Designing a nanobody against a DUF3019 protein

The site on the DUF3019 domain-containing protein from Neisseria shayeganii poses a mixed chemical problem. Tryptophans, histidines, prolines and aliphatic side chains lie among loops bearing both acidic and basic residues. A binder has to cover the nonpolar surface while offering partners to the polar groups it takes out of water.

Target sequence: MNRQAVLSTVLLCCTTPLAHALDERDQGEYVVLNTEERPTAMQMRFFLSGAQWMMDGRQAPQAWRPVCRAEGPCRLIDADENDILAWKAVLPWHWQPLAFSCIKNQSMAFCRVTHSQDPNRRAYWMFALLNQPAQAIPLNRLR

Starting nanobody (VHH): QVQLQESGGGLVQAGGSLRLSCAASGNTSGDRSVGWYRQAPGKEREFVAAIIRVTLIYYADSVKGRFTISRDNAKNTVYLQMNSLKPEDTAVYYCASGVKGYWGQGTQVTVSS

A model of the two together, with the target as the first chain:
């Protein structure tokens, strides 16, 4: 069955914006915001060692402590598309067109959020994963 | 809890402009995500524009270039500037919080031809 409709359908469906993984620009220090979107004392620092994402944490102004490294229960790996779709499902409709790129473990995800209309602007969220549905927690970048 | 109130709607001729406001009440002093939506009679509510905190701004294709969303954090208010209005922009306009949504009461916009 060689049909023009099949070829036309393939051509009409071939465009998808490219999403890219977290990169060196996403390294930094972040503060957790409360439900009123005000800074708390809880801070996280994300950085790369080779290809492996690492996390330090603190309650400011205390010193940074290691939390997630290449070994151990907190190890951060790339989230896949199904993870991201599930987390977005609990967000309002206007969040659905946003592009998410995330790293995760069993308890949390760290996500960069962008939109194609201004792709150089980056926002950041954490998802708390221990409860269902996942809870979106906004982050502000400090440096 | 944040409460949202829309204002600024009215009757305007095609080609005209209106500025809608979404005022947040309650104790908010930080950035908030707000989505604007609209619903014409007999139609489903549709997305118009969003501001995610102050970092990300984006629009539905049907309004991009004509509508501008902005934020005044000192007043806890998000604005929707609507220019070059068309009769098909006639709807009740709602704002919603960026987290699982409280909706405002809505403000009517009527664009006469």
């Amino acid at each position: 069955m060689n049909r023009q409709a099949v070829l036309s359908t393939v051509l009409l469906c071939c465009t998808t914006p490219l999403a890219h993984a977290l990169d060196e620009r996403d390294q930094g220090e972040y503060v957790v915001l409360n439900t009123e979107e005000r800074p708390t004392a809880m801070q996280m620092r994300f950085f790369l060692s080779g290809a492996q994402w690492m996390m330090d944490g603190r309650q400011a102004p205390q010193a940074w402590r290691p939390v997630c490294r290449a070994e151990g229960p907190c190890r951060l790996i790339d989230a896949d598309e199904n993870d991201i779709l599930a987390w977005k499902a609990v967000l309002p409709w206007h969040w659905q067109p946003l592009a998410f790129s995330c790293i995760k473990n069993q308890s949390m995800a760290f996500c960069r959020v962008t939109h194609s209309q201004d792709p150089n602007r980056r926002a950041y969220w954490m998802f708390a994963l221990l409860n269902q549905p996942a809870q979106a927690i906004p982050l502000n970048r400090l440096r | 809890q944040v409460q949202l109130q829309e204002s600024g709607g009215g009757l305007v001729q095609a080609g005209g402009s209106l500025r809608l406001s979404c005022a947040a009440s309650g104790n908010t002093s930080g950035d908030r995500s707000v989505g604007w939506y609209r619903q014409a009679p007999g139609k489903e509510r549709e997305f118009v524009a969003a501001i995610i905190r102050v970092t990300l701004i984006y629009y539905a294709d049907s309004v991009k270039g004509r509508f501008t969303i902005s934020r005044d954090n000192a007043k806890n208010t998000v604005y929707l500037q609507m220019n070059s209005l068309k009769p098909e922009d006639t709807a009740v306009y709602y704002c919603a919080s960026g987290v699982k949504g409280y909706w405002g009461q809505g403000t009517q916009v009527t664009v006469s031809s």

Residues are numbered sequentially along each chain, not by an antibody scheme. All structures and binding effects here come from computation rather than measurement. Each trial mutates the working design, meaning the best binder so far, and is compared with it.

1. Problem: Does Y58N render the binder less effective at binding the target? Solution: Yes, it is predicted to be far less effective. In the binder's CDR2, Y58 rests against target H94, P97, L98 and H115 and hydrogen bonds to the backbone of H94. With asparagine, the binder cannot be placed reliably. The short amide can form hydrogen bonds, but probably lacks the reach and broad surface of tyrosine.

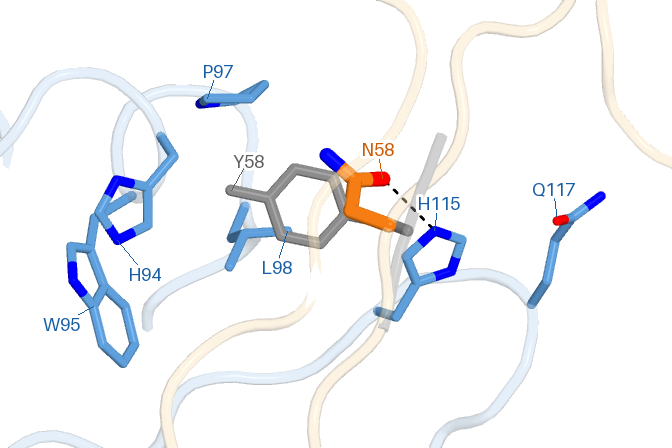
Y58N is shown with the old side chain in gray, the new one in orange and target residues, including H94, P97, L98 and H115, in blue. Here and below, any dashes link polar atoms that lie close in one sampled model; the description keeps to bonds found in a majority of the models.

2. Problem: Would G98Y hurt the binder's grip on the target? Solution: Yes, it is expected to weaken binding greatly. G98 in CDR3 uses its backbone to hydrogen bond to target W95, whereas the tyrosine variant has no dependable binding pose. Glycine permits close approach and unusual backbone angles, and a bulky ring may interfere with either.

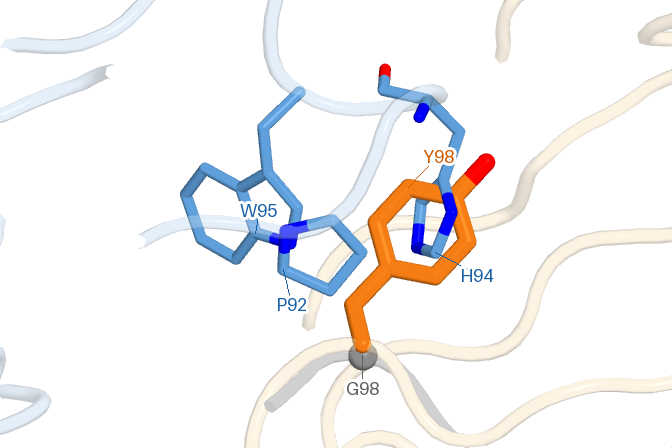
G98Y is overlaid on the earlier pose, beside target P92, H94 and W95.

3. Problem: How would you describe the impact of L56Y on binding? Solution: Strongly negative, by prediction. L56 in CDR2 nestles against target V113, T114, R121 and A123. Once it becomes tyrosine, the structure of the complex is uncertain. This patch may suit a compact aliphatic group better than a long, rigid ring with a polar tip.

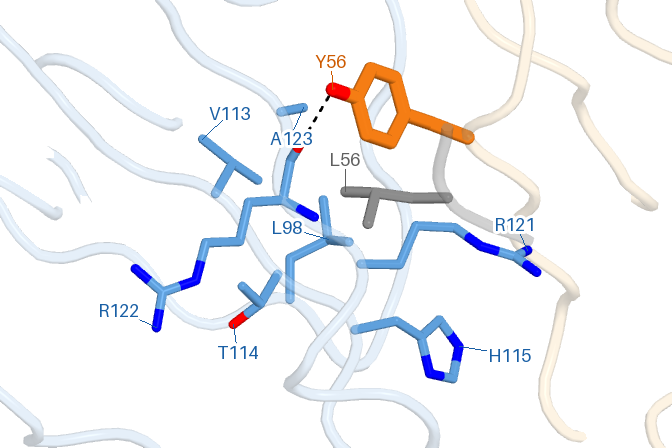
L56Y appears with target residues including V113, T114, R121 and A123.

4. Problem: Compare the Y58I variant with the working design: which binds more tightly? Solution: The working design, by a wide predicted margin. Isoleucine is hydrophobic, but its side chain cannot hydrogen bond to the target H94 backbone, and it is probably too short to span target P97, L98 and H115. No convincing pose emerges, which suggests that hydrophobicity alone is insufficient here.

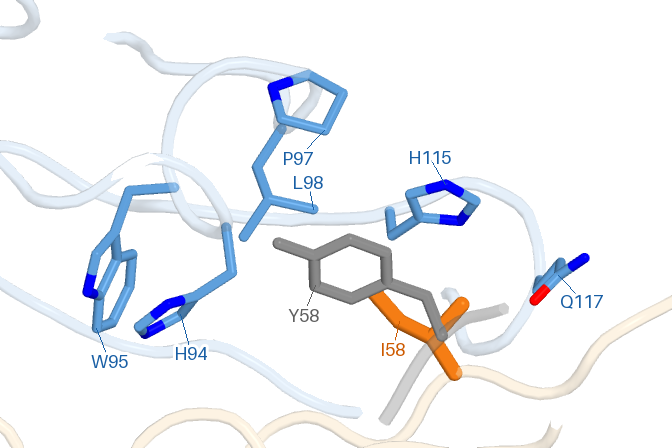
Y58I is seen near target H94, P97, L98 and H115.

5. Problem: Is Y58V deleterious to binding? Solution: Yes, it is computed to be severely deleterious. Valine is smaller still, and the binder's placement is again unresolved. The likely cost is the loss of both tyrosine's bond to target H94 and the ring that covers the neighboring surface.

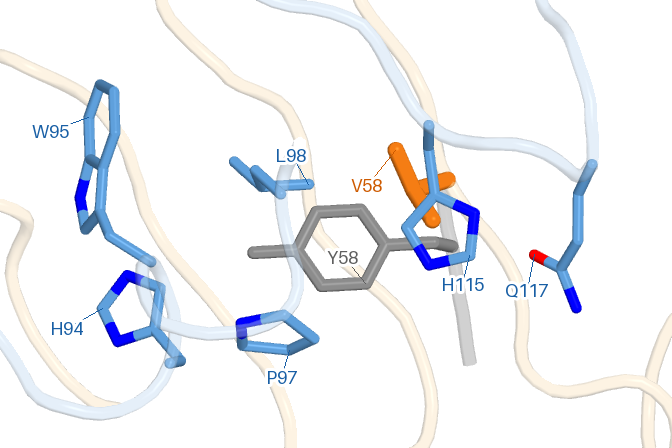
Y58V is drawn with target H94, P97, L98 and H115.

6. Problem: Does G30P make the binder less effective? Solution: Yes, it is modelled as less effective. G30 in CDR1 only grazes target E37, so lost contact does little to explain the result, and the variant gives no trustworthy complex to inspect. Proline restricts the backbone and removes its amide hydrogen, which might disturb the shape of the loop.

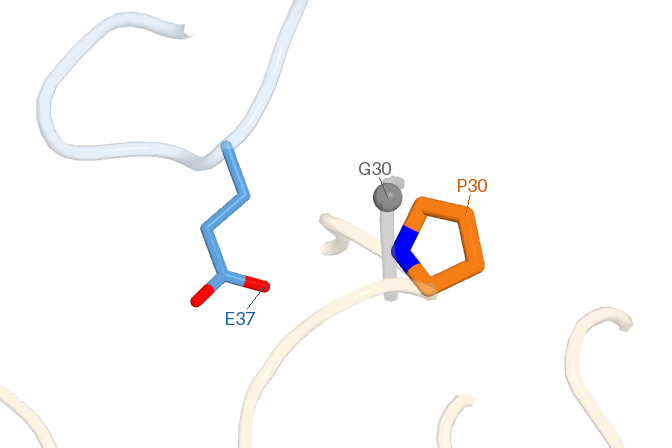
G30P is superimposed on the earlier pose, near target E37.

7. Problem: Would Y58T hurt the binder's grip? Solution: Yes, it is predicted to weaken binding. Threonine retains a hydroxyl, but probably holds it too close to the main chain to reach target H94, and it has no ring to lay against target L98 and H115. Its pose is uncertain. The decline is smaller than with asparagine, isoleucine or valine, a difference the contacts do not explain.

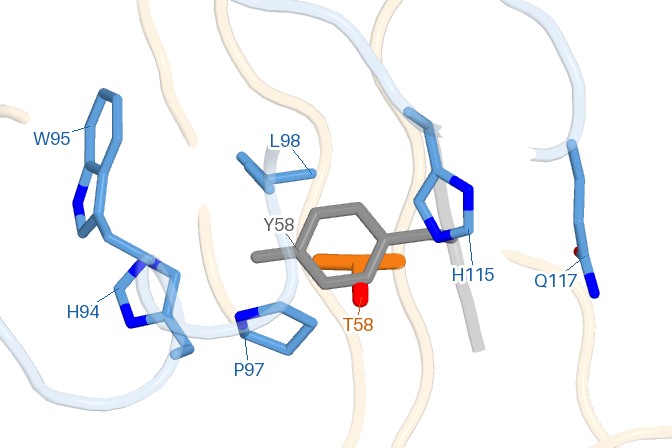
Y58T is shown alongside target H94, P97, L98 and H115.

8. Problem: How would you describe the impact of S29F? Solution: The expected effect on binding is negative. S29 in CDR1 makes only glancing contact with target R38, and the phenylalanine variant settles into no clear binding mode. The contacts offer little explanation, though a large nonpolar ring may be awkward at the polar edge of the site.

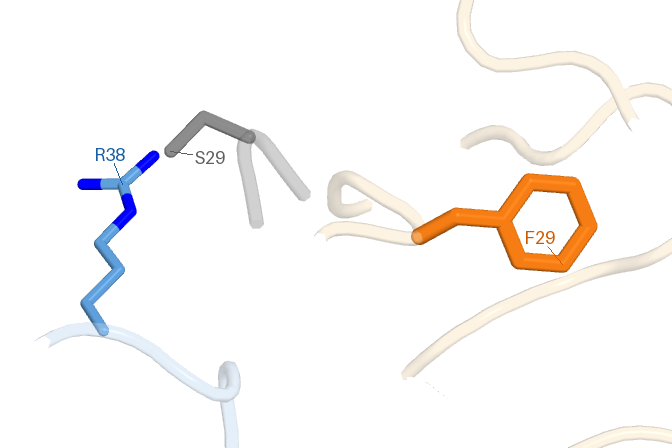
S29F is overlaid on the earlier pose, next to target R38.

9. Problem: Compare the I52L variant with the working design: which binds more tightly? Solution: The I52L variant, by a wide predicted margin. I52 in CDR2 lies against target W95 and L98, and leucine keeps those contacts while also reaching target H94. The side chains are equal in size, but leucine branches farther from the backbone, which seems to fit this helical patch better. I52L is carried forward into the working design.

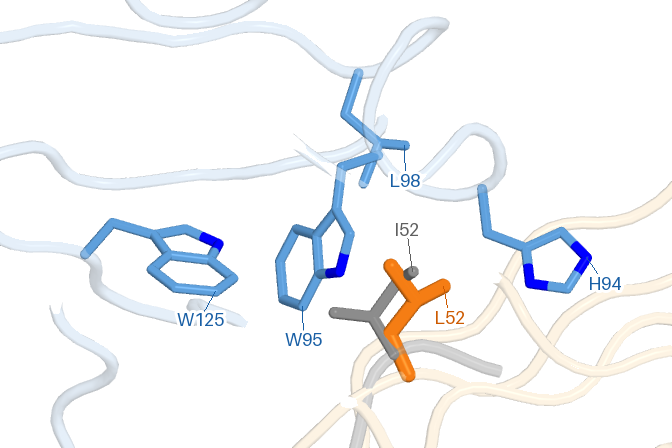
I52L appears with target H94, W95, L98 and W125.

10. Problem: Is G98M deleterious to binding? Solution: Yes, the predicted harm is large. In the current working design, G98 hydrogen bonds to target W93, backbone to backbone. Methionine leaves the binder without a reliable placement. Since this flexible side chain fares poorly, as the rigid tyrosine does, the position may depend on glycine's small size or backbone freedom.

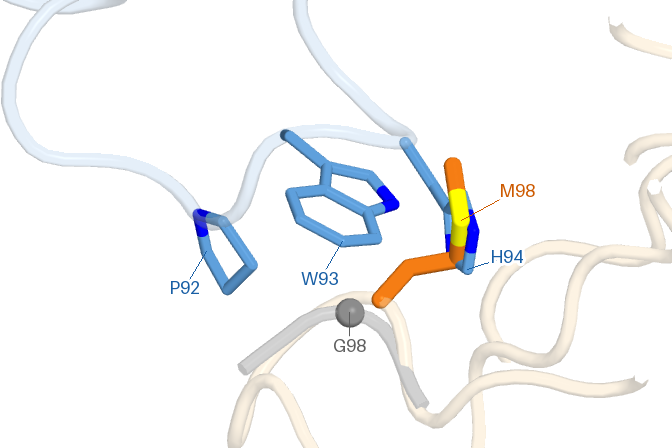
G98M is laid onto the earlier pose, beside target P92, W93 and H94.

11. Problem: Does R53Q render the binder less effective? Solution: Yes, it is computed to be much less effective. R53 in CDR2 stretches along target W95, W125 and P138 and hydrogen bonds to the backbones of target Y124 and L139. Glutamine keeps the W95 contact and Y124 bond and touches target A123, but gives up W125, P138 and L139, probably because it is shorter. The pose also shifts. Binder G98 gains a backbone hydrogen bond to target H94, and binder V99 meets target E37 and W125. Meanwhile, binder G30 loses its backbone bond to target T35, and binder D31 parts from target P92 and W95. The new CDR3 contacts apparently cannot offset these losses.

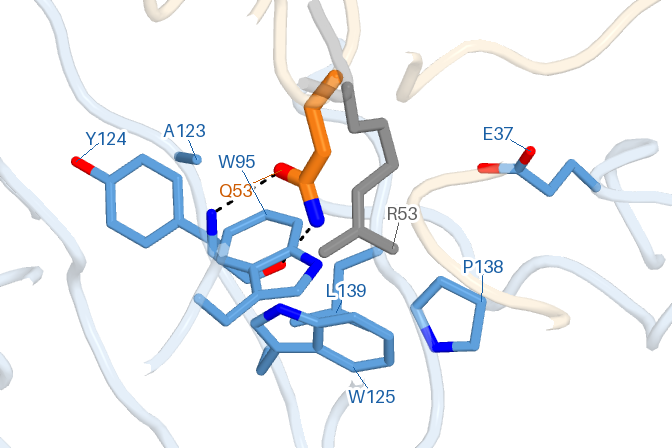
R53Q is drawn with target residues including W95, A123, Y124, W125, P138 and L139.

12. Problem: Would R53W hurt the binder's grip? Solution: Yes, modelled binding is much weaker. Tryptophan offers ample surface for target W95, W125 and P138, yet no credible pose results. Its rigid ring probably cannot follow arginine's slender path or reproduce the guanidinium group's hydrogen bonds to the target backbone.

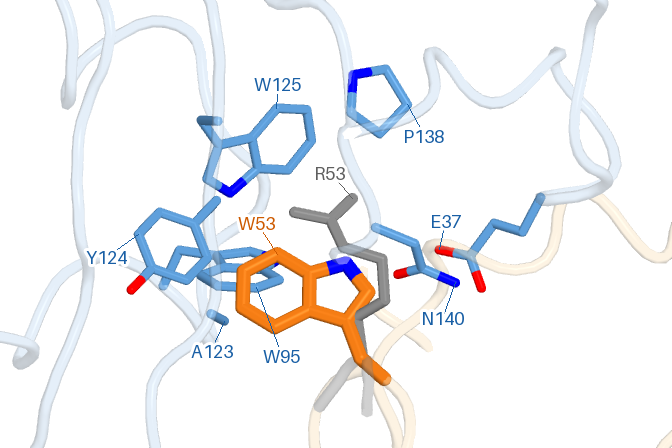
R53W is superimposed on the earlier pose, near target E37, W95, Y124, W125 and P138.

13. Problem: How would you describe the impact of L52V? Solution: The predicted effect on binding is strongly negative. Binder L52 touches target H94, W95 and L98, while the valine variant cannot be positioned with confidence. Valine branches next to the backbone, like isoleucine, and is shorter. Taken together, the results suggest that leucine's reach and shape both matter.

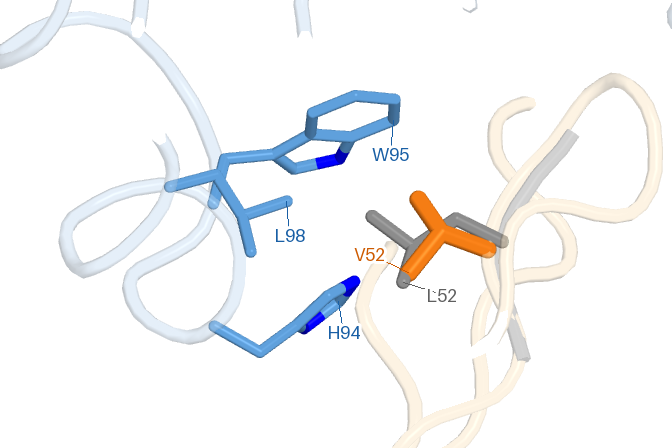
L52V is seen with target H94, W95 and L98.

14. Problem: Compare the Y58F variant with the working design: which binds more tightly? Solution: The working design is predicted to bind far more tightly. Phenylalanine still leans on target L98 and H115, but loses the hydrogen bond to the target H94 backbone and the contact with target P97. Elsewhere, binder L56 gains contact with target W95 and the binder G98 backbone bonds to target H94, while the binder T55 backbone loses its bond to target R121. Because the mutation removes only the hydroxyl, that group appears important. Given the threonine result, it probably needs the ring to hold it in place.

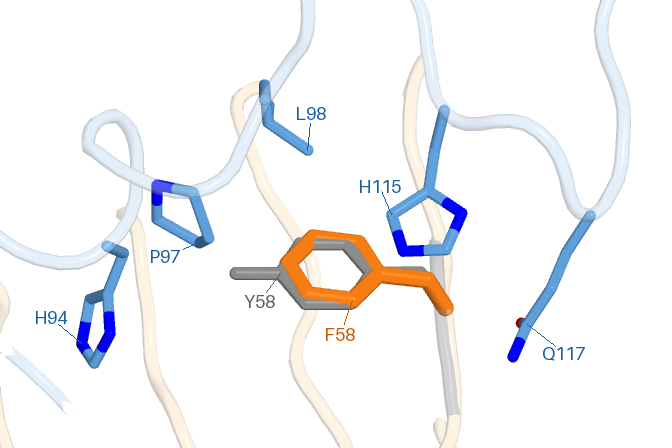
Y58F is shown with the old binder laid onto the new pose, near target H94, P97, L98 and H115.

15. Problem: Is R53V deleterious to binding? Solution: Yes, it is expected to be highly deleterious. Valine's side chain cannot replace arginine's hydrogen bonds to target Y124 and L139, and is unlikely to reach target W125 and P138. The complex is left poorly defined. As with glutamine and tryptophan, the inference is that this position needs length, flexibility and a tip rich in hydrogen bond donors together.

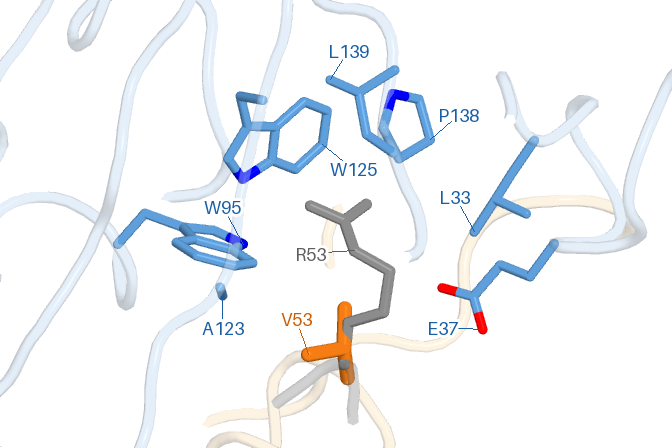
R53V appears with target residues including W95, W125, P138 and L139.

16. Problem: Does T55D render the binder less effective? Solution: No, it is predicted to be more effective. With either side chain, this CDR2 position hydrogen bonds to target R121 through its backbone. Neighboring binder V54 gains its own backbone bond to R121 and a contact with target A123, while binder L56 leaves A123 and binder R32 loses its backbone bond to target E37. Aspartate's negative charge may help settle the loop beside the positive R121, although no salt bridge between them appears. T55D joins the working design.

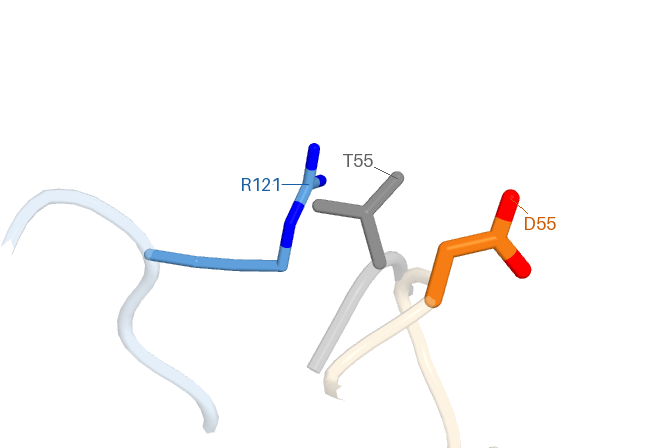
T55D is drawn beside target R121.

The best design overall is I52L+T55D. It is predicted to bind far better than the starting nanobody, and its interface is modelled with confidence.

Final sequence: QVQLQESGGGLVQAGGSLRLSCAASGNTSGDRSVGWYRQAPGKEREFVAAILRVDLIYYADSVKGRFTISRDNAKNTVYLQMNSLKPEDTAVYYCASGVKGYWGQGTQVTVSS

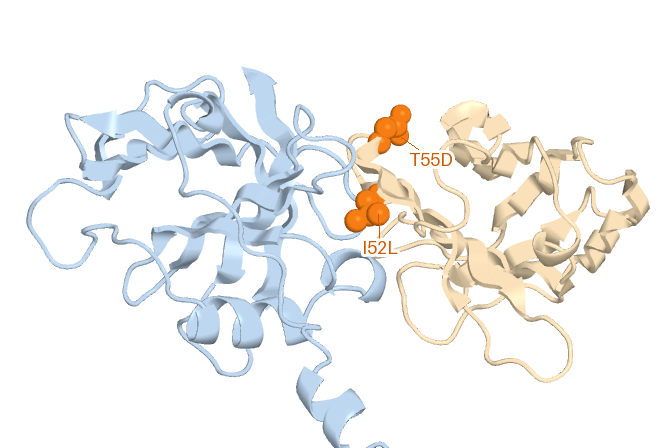
The whole final complex shows the target in pale blue and the binder in pale orange, with the I52L+T55D side chains as orange spheres.

What does this target want from a binder? The predictions favor an interface centered on CDR2. Binder position 52 does best with leucine, fitted against target H94 and W95. Position 53 favors arginine, which in the final model runs along target W95, W125 and P138, bonds to the target backbone at Y124 and L139, and forms a salt bridge with target E37. Position 58 favors tyrosine, with its ring on target L98 and H115 and its hydroxyl reaching the H94 backbone. Near target R121, aspartate is preferred to threonine at binder position 55, and leucine to tyrosine at 56.

Outside CDR2, the predictions favor glycine at binder position 98, where the backbone pairs with target W93. Binder framework residues Y37 and W103 also rest against W93, though no trial tests them. The changes to avoid, as modelled, are added bulk at binder positions 29, 56 and 98, proline at 30, branching next to the backbone at 52, and replacements that sacrifice the reach or hydrogen bonding of R53 and Y58.